Side-chain replacements in an antibody Fv against a Marinifilaceae monooxygenase

The target was an antibiotic biosynthesis monooxygenase from Marinifilaceae, or possibly one domain of it.

Target (residues unprefixed): MKDLQDYPKGSLTVMAYFKAVSVYKKDVERITKILVEKVKKTEKGNLIYEASWSVNEPDCIVFHEVFENSQAFETHKETAHFKQWGIETEGMCQPGGNIFVIENDKLF

Starting Fv (heavy chain H: and light chain L:, each numbered sequentially): VH: QVQLVQSGAEVQKPGASVKVSCKASGYTFTDYRINWVRQATGQGLEWMGWMNADNGKTGYAQKFQGRVTLTRNTSISTAYMELTSLRSEDTAVYYCATSYYNGYAYTGKLQYWGQGTLVTVSS VL: DIQLTQSPSSLSASVGDSVTITCRASQGIDIGLAWYQQRPGKVPEVLIYAASKLQSGVPSRFSGSGSGTDFTLTISSLQPEDVATYYCQKYNSDPLTFGQGTRLEIK

Predicted starting complex, target first:
């Protein structure tokens, strides 16, 4: 996928993934779409917010997120719509899934 | 299996401070917020604030802002609530309670509760 | 801040009855609502979360419904051990406000 934006210096890249319980895959997708739409509409400090199903790991949803700085990411984590996503998806993801939140300084 | 064990009852005078501990076992301490909730005798539940066990970040109810400090020691899986400038209306049972939050997943409900700590403020 | 008002403040019912407790939020909270039971002399325990999801280990005679501002806890076929005070709590955002409580007694 082409990146159509030039990220500001000091931007923060976040990667997260977890594994859905198979019977809830459609529900996780629907609920996550609502989250993505609200982030894009309301979070000025968010530059990219994307979710994808992994082609290599069954039922693994992967988030690719870019924020203008660390404060924007902290604000995101406290939003009502992010908390709502957690409330609605509780019990729909396998326990002990790999959750990585990787913060990166942009090189180029 | 999950257990939150709080420190014993306290008696304090007006103007003093109290620090209540909450030791957790049976779960990954850093995956949770520790919330503090109080209940005066015969009264309802009053939320005081949360503390993220992983990084120590806090959020306080406006009523307690400036008087409450929530901290933790991750090496012994223990949370602390300190309340300063005590008044007689602070007499209550103080509970610690967990909500799941590991920096990405959040479920907000208060799933596990400590046994409560009676704090009595009297002259 | 969003206020939660429970109704009724107290009620008395017989074993086997079906009872309903309501919780009204002053602003929309979507499904970010939980119900707690506090039996006399005991700590609170979660019954229902996300407005309608039954906590593991809670009897199926407890159920929750609603979204937005109007929420309901229903206890079907009331049992003697259901004597308690019931609280709703919003957790969609800070503050994690509780309702004032509803005291249930068996007559």
């Amino acid at each position: 996928m082409k990146d159509l934006q030039d990220y500001p210096k000091g931007s923060l890249t976040v990667m997260a993934y977890f594994k859905a319980v198979s019977v809830y895959k459609k529900d996780v997708e629907r609920i996550t779409k609502i989250l993505v739409e609200k982030v894009k509409k309301t979070e000025k400090g968010n530059l990219i917010y994307e979710a994808s199903w992994s082609v290599n790991e069954p039922d693994c949803i992967v988030f690719h997120e870019v924020f203008e700085n660390s404060q924007a990411f902290e604000t995101h984590k406290e939003t009502a719509h992010f908390k709502q996503w957690g409330i609605e998806t509780e019990g729909m993801c396998q326990p002990g899934g790999n959750i990585f939140v990787i913060e990166n300084d942009k090189l180029f | 299996q999950v257990q939150l064990v709080q420190s014993g009852a306290e008696v304090q005078k007006p103007g003093a401070s109290v620090k209540v501990s909450c030791k957790a076992s049976g779960y990954t301490f850093t995956d949770y917020r520790i919330n503090w909730v109080r209940q005066a005798t015969g009264q309802g539940l009053e939320w005081m604030g949360w503390m993220n066990a992983d990084n120590g970040k806090t959020g306080y109810a406006q009523k307690f802002q400036g008087r409450v400090t929530l901290t933790r020691n991750t090496s012994i899986s223990t949370a602390y609530m300190e309340l300063t400038s005590l008044r007689s209306e602070d007499t209550a049972v103080y509970y610690c309670a967990t909500s799941y939050y590991n920096g990405y997943a959040y479920t907000g409900k208060l799933q596990y509760w400590g046994q409560g700590t009676l704090v009595t403020v009297s002259s | 801040d969003i206020q939660l008002t429970q109704s009724p403040s107290s009620l008395s019912a017989s074993v086997g009855d079906s009872v309903t407790i309501t919780c009204r939020a002053s602003q929309g909270i979507d499904i970010g609502l939980a119900w707690y039971q506090q039996r006399p002399g005991k700590v609170p325990e979660v019954l229902i979360y996300a407005a309608s999801k039954l906590q593991s280990g809670v009897p199926s005679r407890f159920s929750g419904s609603g979204s937005g501002t109007d929420f309901t806890l229903t206890i079907s076929s009331l049992q003697p051990e259901d004597v308690a005070t019931y609280y709703c709590q919003k957790y969609n955002s800070d503050p994690l406000t509780f309702g004032q409580g509803t005291r249930l007694e068996i007559k």

All structures and effects described here came from comparing computed models, and none was measured.

Binding-wise, the H:R33E mutant was predicted to be impaired. In CDR-H1, H:R33 had formed a salt bridge with E78 while lying near the like-charged K83. The mutant could not be placed with confidence, but glutamate would presumably repel E78, a cost that any attraction to K83 may not have repaid.

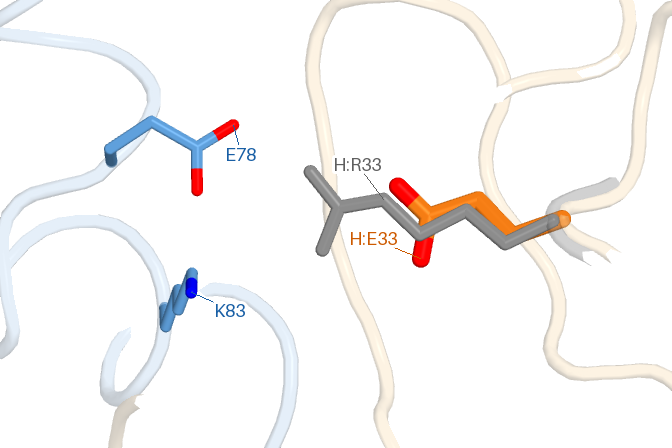
H:R33E laid onto the earlier design's pose beside E78 and K83, with the old side chain gray, the new one orange and target residues blue. Dashes in these pictures mark polar contacts in a single prediction; the description keeps to bonds found in a majority of the models.

By the model's reckoning, the mutant combining H:R33N and L:Y91D was a weaker binder than the working design, still the starting Fv. No reliable pose emerged. Asparagine could not keep the salt bridge to E78, and aspartate put a charge where the CDR-L3 tyrosine had packed against I87. Either could have been responsible.

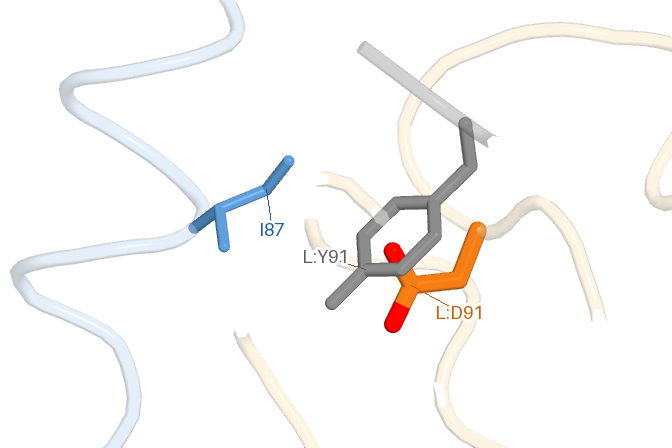
L:Y91D with target residue I87.

Carrying L:I31Y, the Fv was expected to bind worse. The CDR-L1 isoleucine had rested against I87 and E88. A tyrosine ring may have been too bulky there, though the mutant's placement was too uncertain to show a clash.

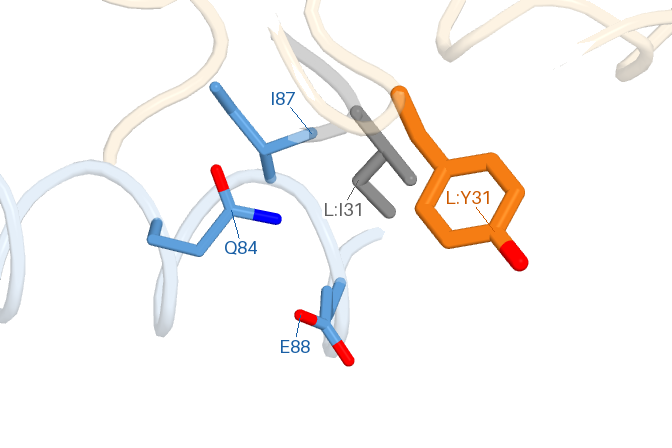
L:I31Y with Q84, I87 and E88.

Relative to the working design, the mutant with H:Y106R and L:Y91L probably bound worse, as modelled. H:Y106 in CDR-H3 had brushed K83, G86 and I87, and L:Y91 had leaned on I87. The pair removed aromatic rings from this stretch of helix and may have brought a positive charge near K83, but without a dependable pose the effects could not be separated.

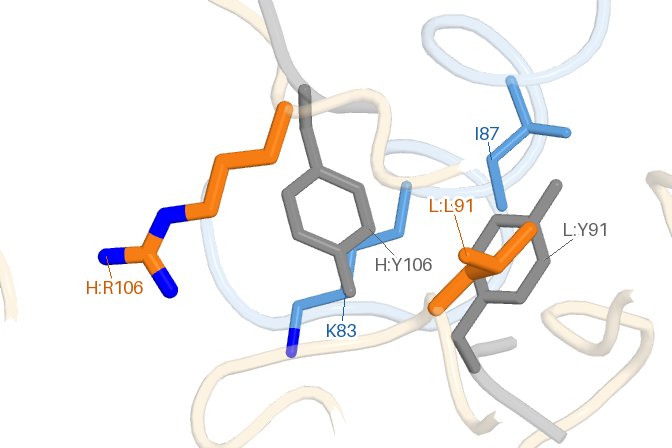
H:Y106R and L:Y91L with K83 and I87.

Here L:G32L lowered predicted binding. This CDR-L1 glycine had only grazed I87, and the mutant's position on the target was unresolved. Leucine might have lacked room, or the loop might have needed glycine's backbone freedom.

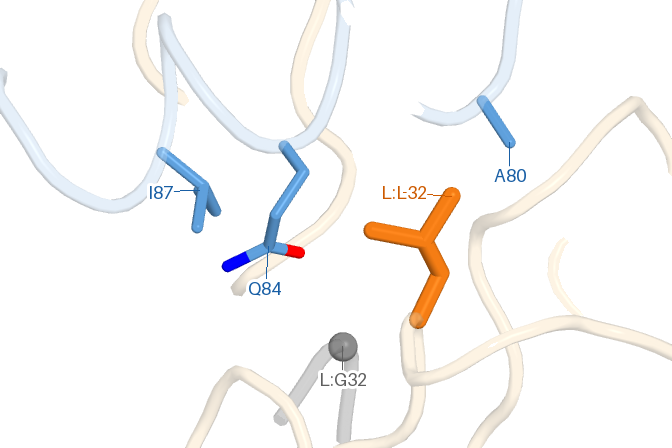
L:G32L with A80, Q84 and I87.

It seemed from the model that the H:Y101Q mutant bound less strongly than the working design. The tyrosine, in CDR-H3, had made only marginal contact with K77, and the mutant gave no trustworthy pose. So small a contact did not explain the loss.

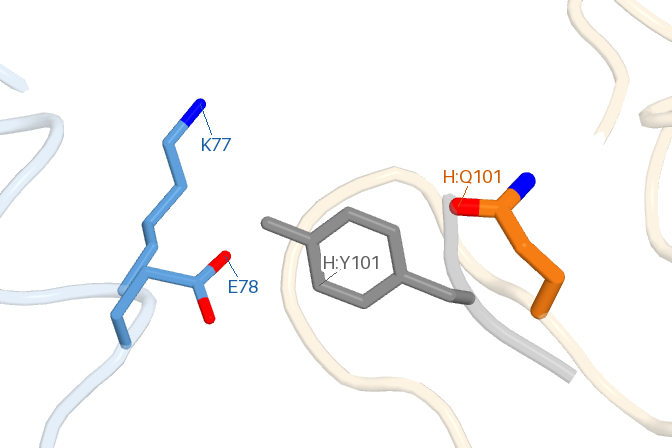
H:Y101Q with K77 and E78.

In binding terms, H:T107Q was computed to be an impairment. The CDR-H3 threonine had packed against E90, in a target loop. The mutant's contacts could not be established, but a longer side chain may have fitted poorly so close to the glutamate.

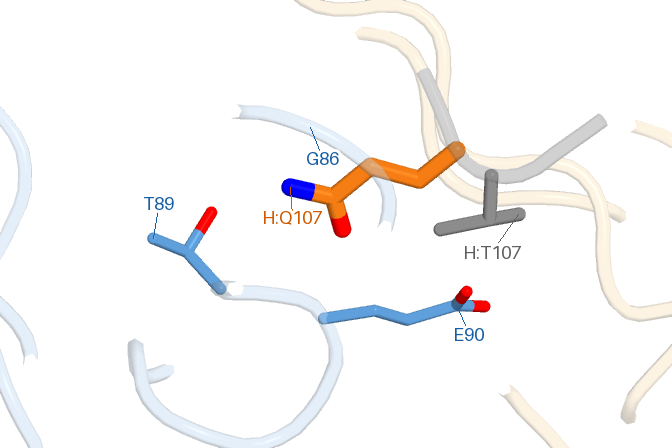
H:T107Q with G86, T89 and E90.

The model reckoned the mutant with H:W50H and L:Y91W a weaker binder. H:W50 in CDR-H2 had just reached E78, while L:Y91 had packed on I87. One ring shrank and the other grew, and with no convincing pose neither could be singled out.

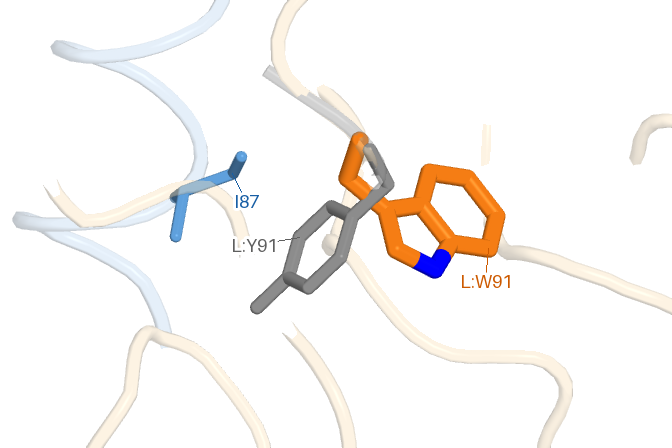
L:Y91W with target residue I87.

Carrying H:A105L and H:T107S together, the Fv was predicted to bind far better, and this became the working design. H:A105 had made no steady contact, whereas leucine packed against F18, W85 and C93, a hydrophobic group drawn from a strand, a helix and a loop. H:S107 kept the threonine's packing on E90 and added a hydrogen bond to it.

The rest of CDR-H3 adjusted too. H:Y100 and H:N102 gained hydrogen bonds to the G96 backbone, and the H:G108 backbone gained one to E90. Meanwhile H:Y104 left W85, H:K109 lost its salt bridge to E90, and L:K53 lost its hydrogen bond to the E88 backbone. Burying the leucine and seating a small hydroxyl beside E90 plausibly settled the whole loop, but the credit belonged to the pair, since neither was tested alone.

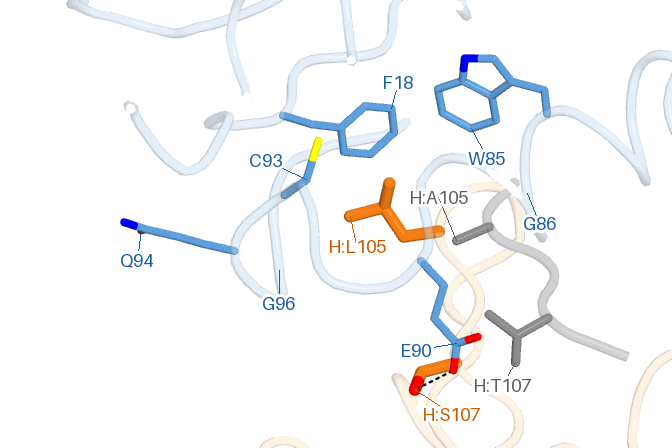
H:A105L and H:T107S with F18, W85, E90, C93 and G96.

Relative to this new working design, H:Y106S was predicted to bind far worse. The tyrosine had lightly touched G86 and E90, and serine retained only the touch on G86. H:L105 also came away from C93, while H:Y104 gained a hydrogen bond to the target's Y49. The ring may therefore have helped position its neighbors, beyond its own modest contacts.

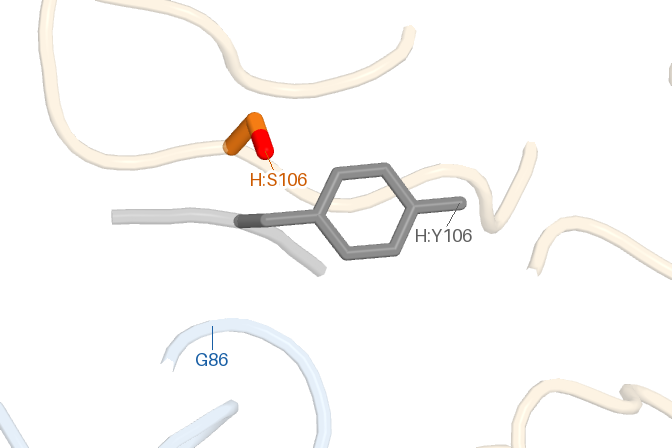
H:Y106S with target residue G86.

Here H:D31N reduced computed binding. The CDR-H1 aspartate had been at the edge of contact with G96, and asparagine held no steady contact. The two are nearly the same shape, so the lost charge may have mattered, but the contacts did not show how.

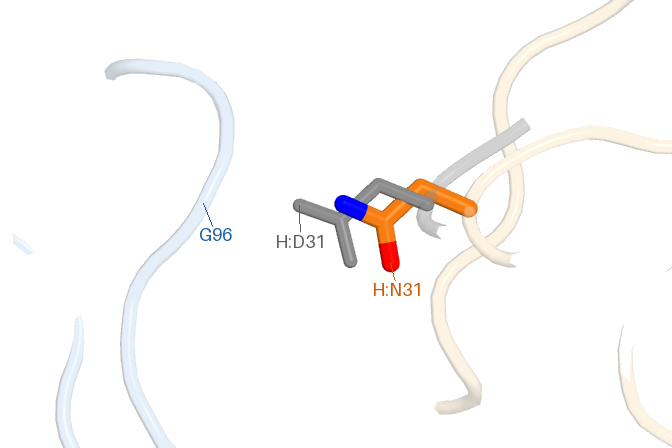
H:D31N with target residue G96.

The mutant with H:S107Y and L:Y49F appeared in the model to bind less strongly. Both new rings packed on E90, as the serine and the framework tyrosine had, but the serine's hydrogen bond was gone. H:N102 lost its bond to G96, H:Y104 traded packing on E65 for K77, and H:L105 left C93, although L:K53 regained the E88 backbone. A bulky residue at H:107 may have displaced the loop, in keeping with the glutamine result, though L:Y49F could have contributed.

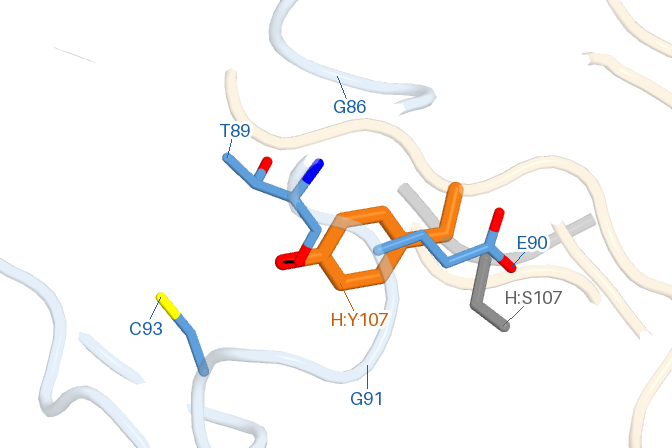
H:S107Y with G86, T89, E90, G91 and C93.

Binding-wise, the H:Y100R mutant was predicted to be severely impaired. The tyrosine had packed on P95 and hydrogen-bonded to the G96 backbone, whereas arginine bonded to N98 instead. H:N102 lost G96 as well, and both H:Y104 and H:L105 lost F18. New packing of H:Y104 on V101, H:L105 on I99 and H:Y106 on K83 evidently did not compensate. A flat ring against the proline probably helped hold CDR-H3 in register in a way that a flexible, charged chain could not.

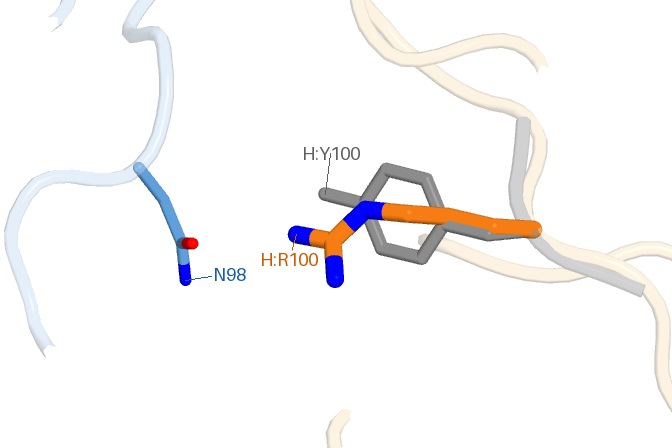
H:Y100R with N98, the old binder laid onto the new pose.

By the model's reckoning, the L:D30K mutant was a stronger binder, and it became the working design. The CDR-L1 aspartate had hydrogen-bonded to Q84, and lysine simply packed against that residue. Giving up a hydrogen bond hardly explained a gain. Charge may have, since L:D30 had lain near the like-charged E88 in the starting complex, although no salt bridge to the lysine appeared.

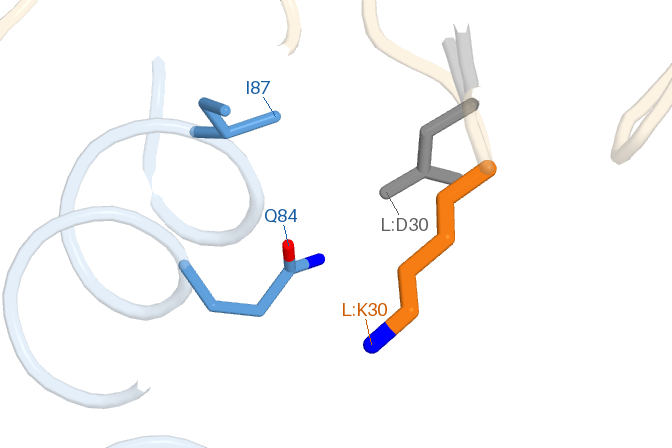
L:D30K with Q84 and I87.

Carrying H:Y106S and L:Y49F, the Fv was expected to bind worse than the updated working design. H:Y106 now packed on G86 and I87, and serine only skimmed G86 and E90. L:F49 kept the packing on E90 and extended it to G91, while L:K30 gained a hydrogen bond to Q84 and L:I31 packed on I87. These additions apparently fell short of replacing the ring at H:106, the likelier culprit given its earlier loss alone.

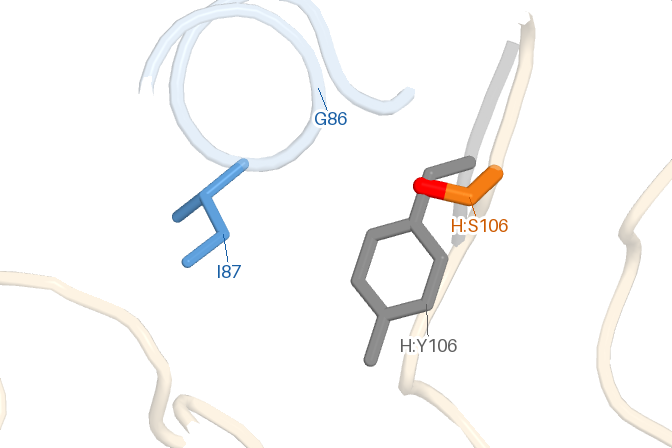
H:Y106S with G86 and I87.

Relative to the working design, the mutant pairing H:D31N with H:Y106S was computed to bind far worse. Neither residue at H:31 held a steady contact, and serine again reduced the packing on G86 and I87 to glancing touches on G86 and E90. Each replacement had been unfavorable alone, and the lost tyrosine packing was the visible cost here.

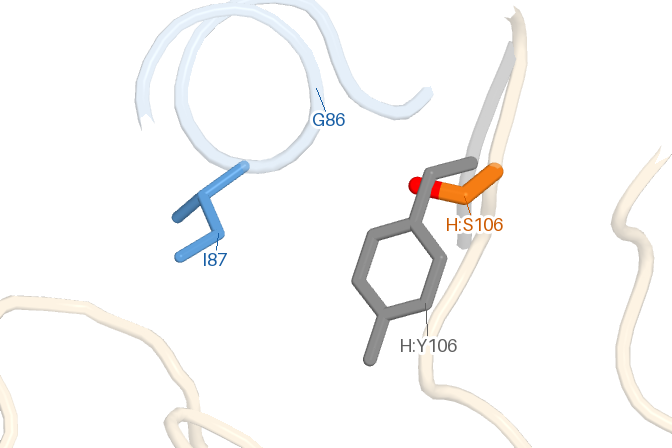
H:Y106S alongside G86 and I87.

Here L:I31P raised predicted binding, and it was carried forward. The isoleucine had by then only a faint contact with I87 and E88, and proline had no steady one, so the contacts did not account for the gain. A compact residue that stiffens CDR-L1 may have suited this spot, which would also fit the poorer result with tyrosine.

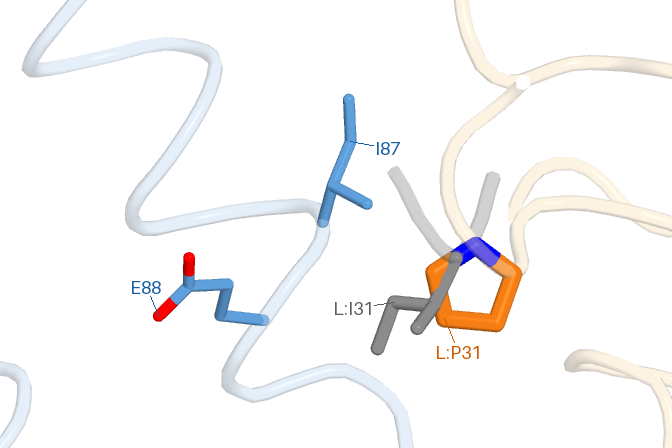
L:I31P with I87 and E88.

The best design overall thus carried H:A105L, H:T107S, L:D30K and L:I31P. It had a confidently modelled interface and was predicted to bind far better than the starting Fv.

Final design: VH: QVQLVQSGAEVQKPGASVKVSCKASGYTFTDYRINWVRQATGQGLEWMGWMNADNGKTGYAQKFQGRVTLTRNTSISTAYMELTSLRSEDTAVYYCATSYYNGYLYSGKLQYWGQGTLVTVSS VL: DIQLTQSPSSLSASVGDSVTITCRASQGIKPGLAWYQQRPGKVPEVLIYAASKLQSGVPSRFSGSGSGTDFTLTISSLQPEDVATYYCQKYNSDPLTFGQGTRLEIK

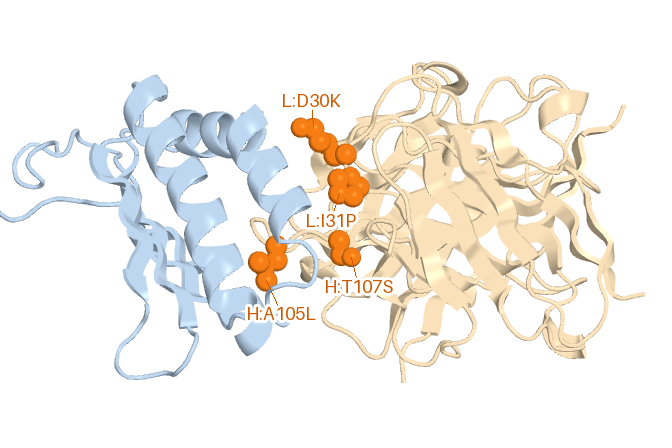
The whole final complex, with the target pale blue, the binder pale orange and side chains that differ from the start as orange spheres.

For this target, the predictions favored a CDR-H3 that set large hydrophobic side chains between strands and helices. H:Y104, never itself replaced, packed on A16, F18, E65, F73, F82 and I99 and hydrogen-bonded to E65, while a leucine at H:105 met F18, W85 and C93. Tyrosines were preferred on either side, at H:100 against P95 and at H:106 against G86 and I87, with H:Y100 and H:N102 bonding to the G96 backbone.

Around E90, the models favored a small hydroxyl at H:107, joined by hydrogen bonds from the H:G108 backbone and L:Y91 and by packing from L:Y49. E78 took a basic partner, H:R33 at the start and H:K57 in the end. At the rim, lysine at L:30 and proline at L:31 were preferred, for less certain reasons.

The predictions argued against an acid facing E78, arginine at H:100, serine at H:106, and bulkier side chains at H:107, L:31 or L:32. They also favored keeping H:D31 and H:Y101, a reminder that a residue with little visible contact was not necessarily free to change.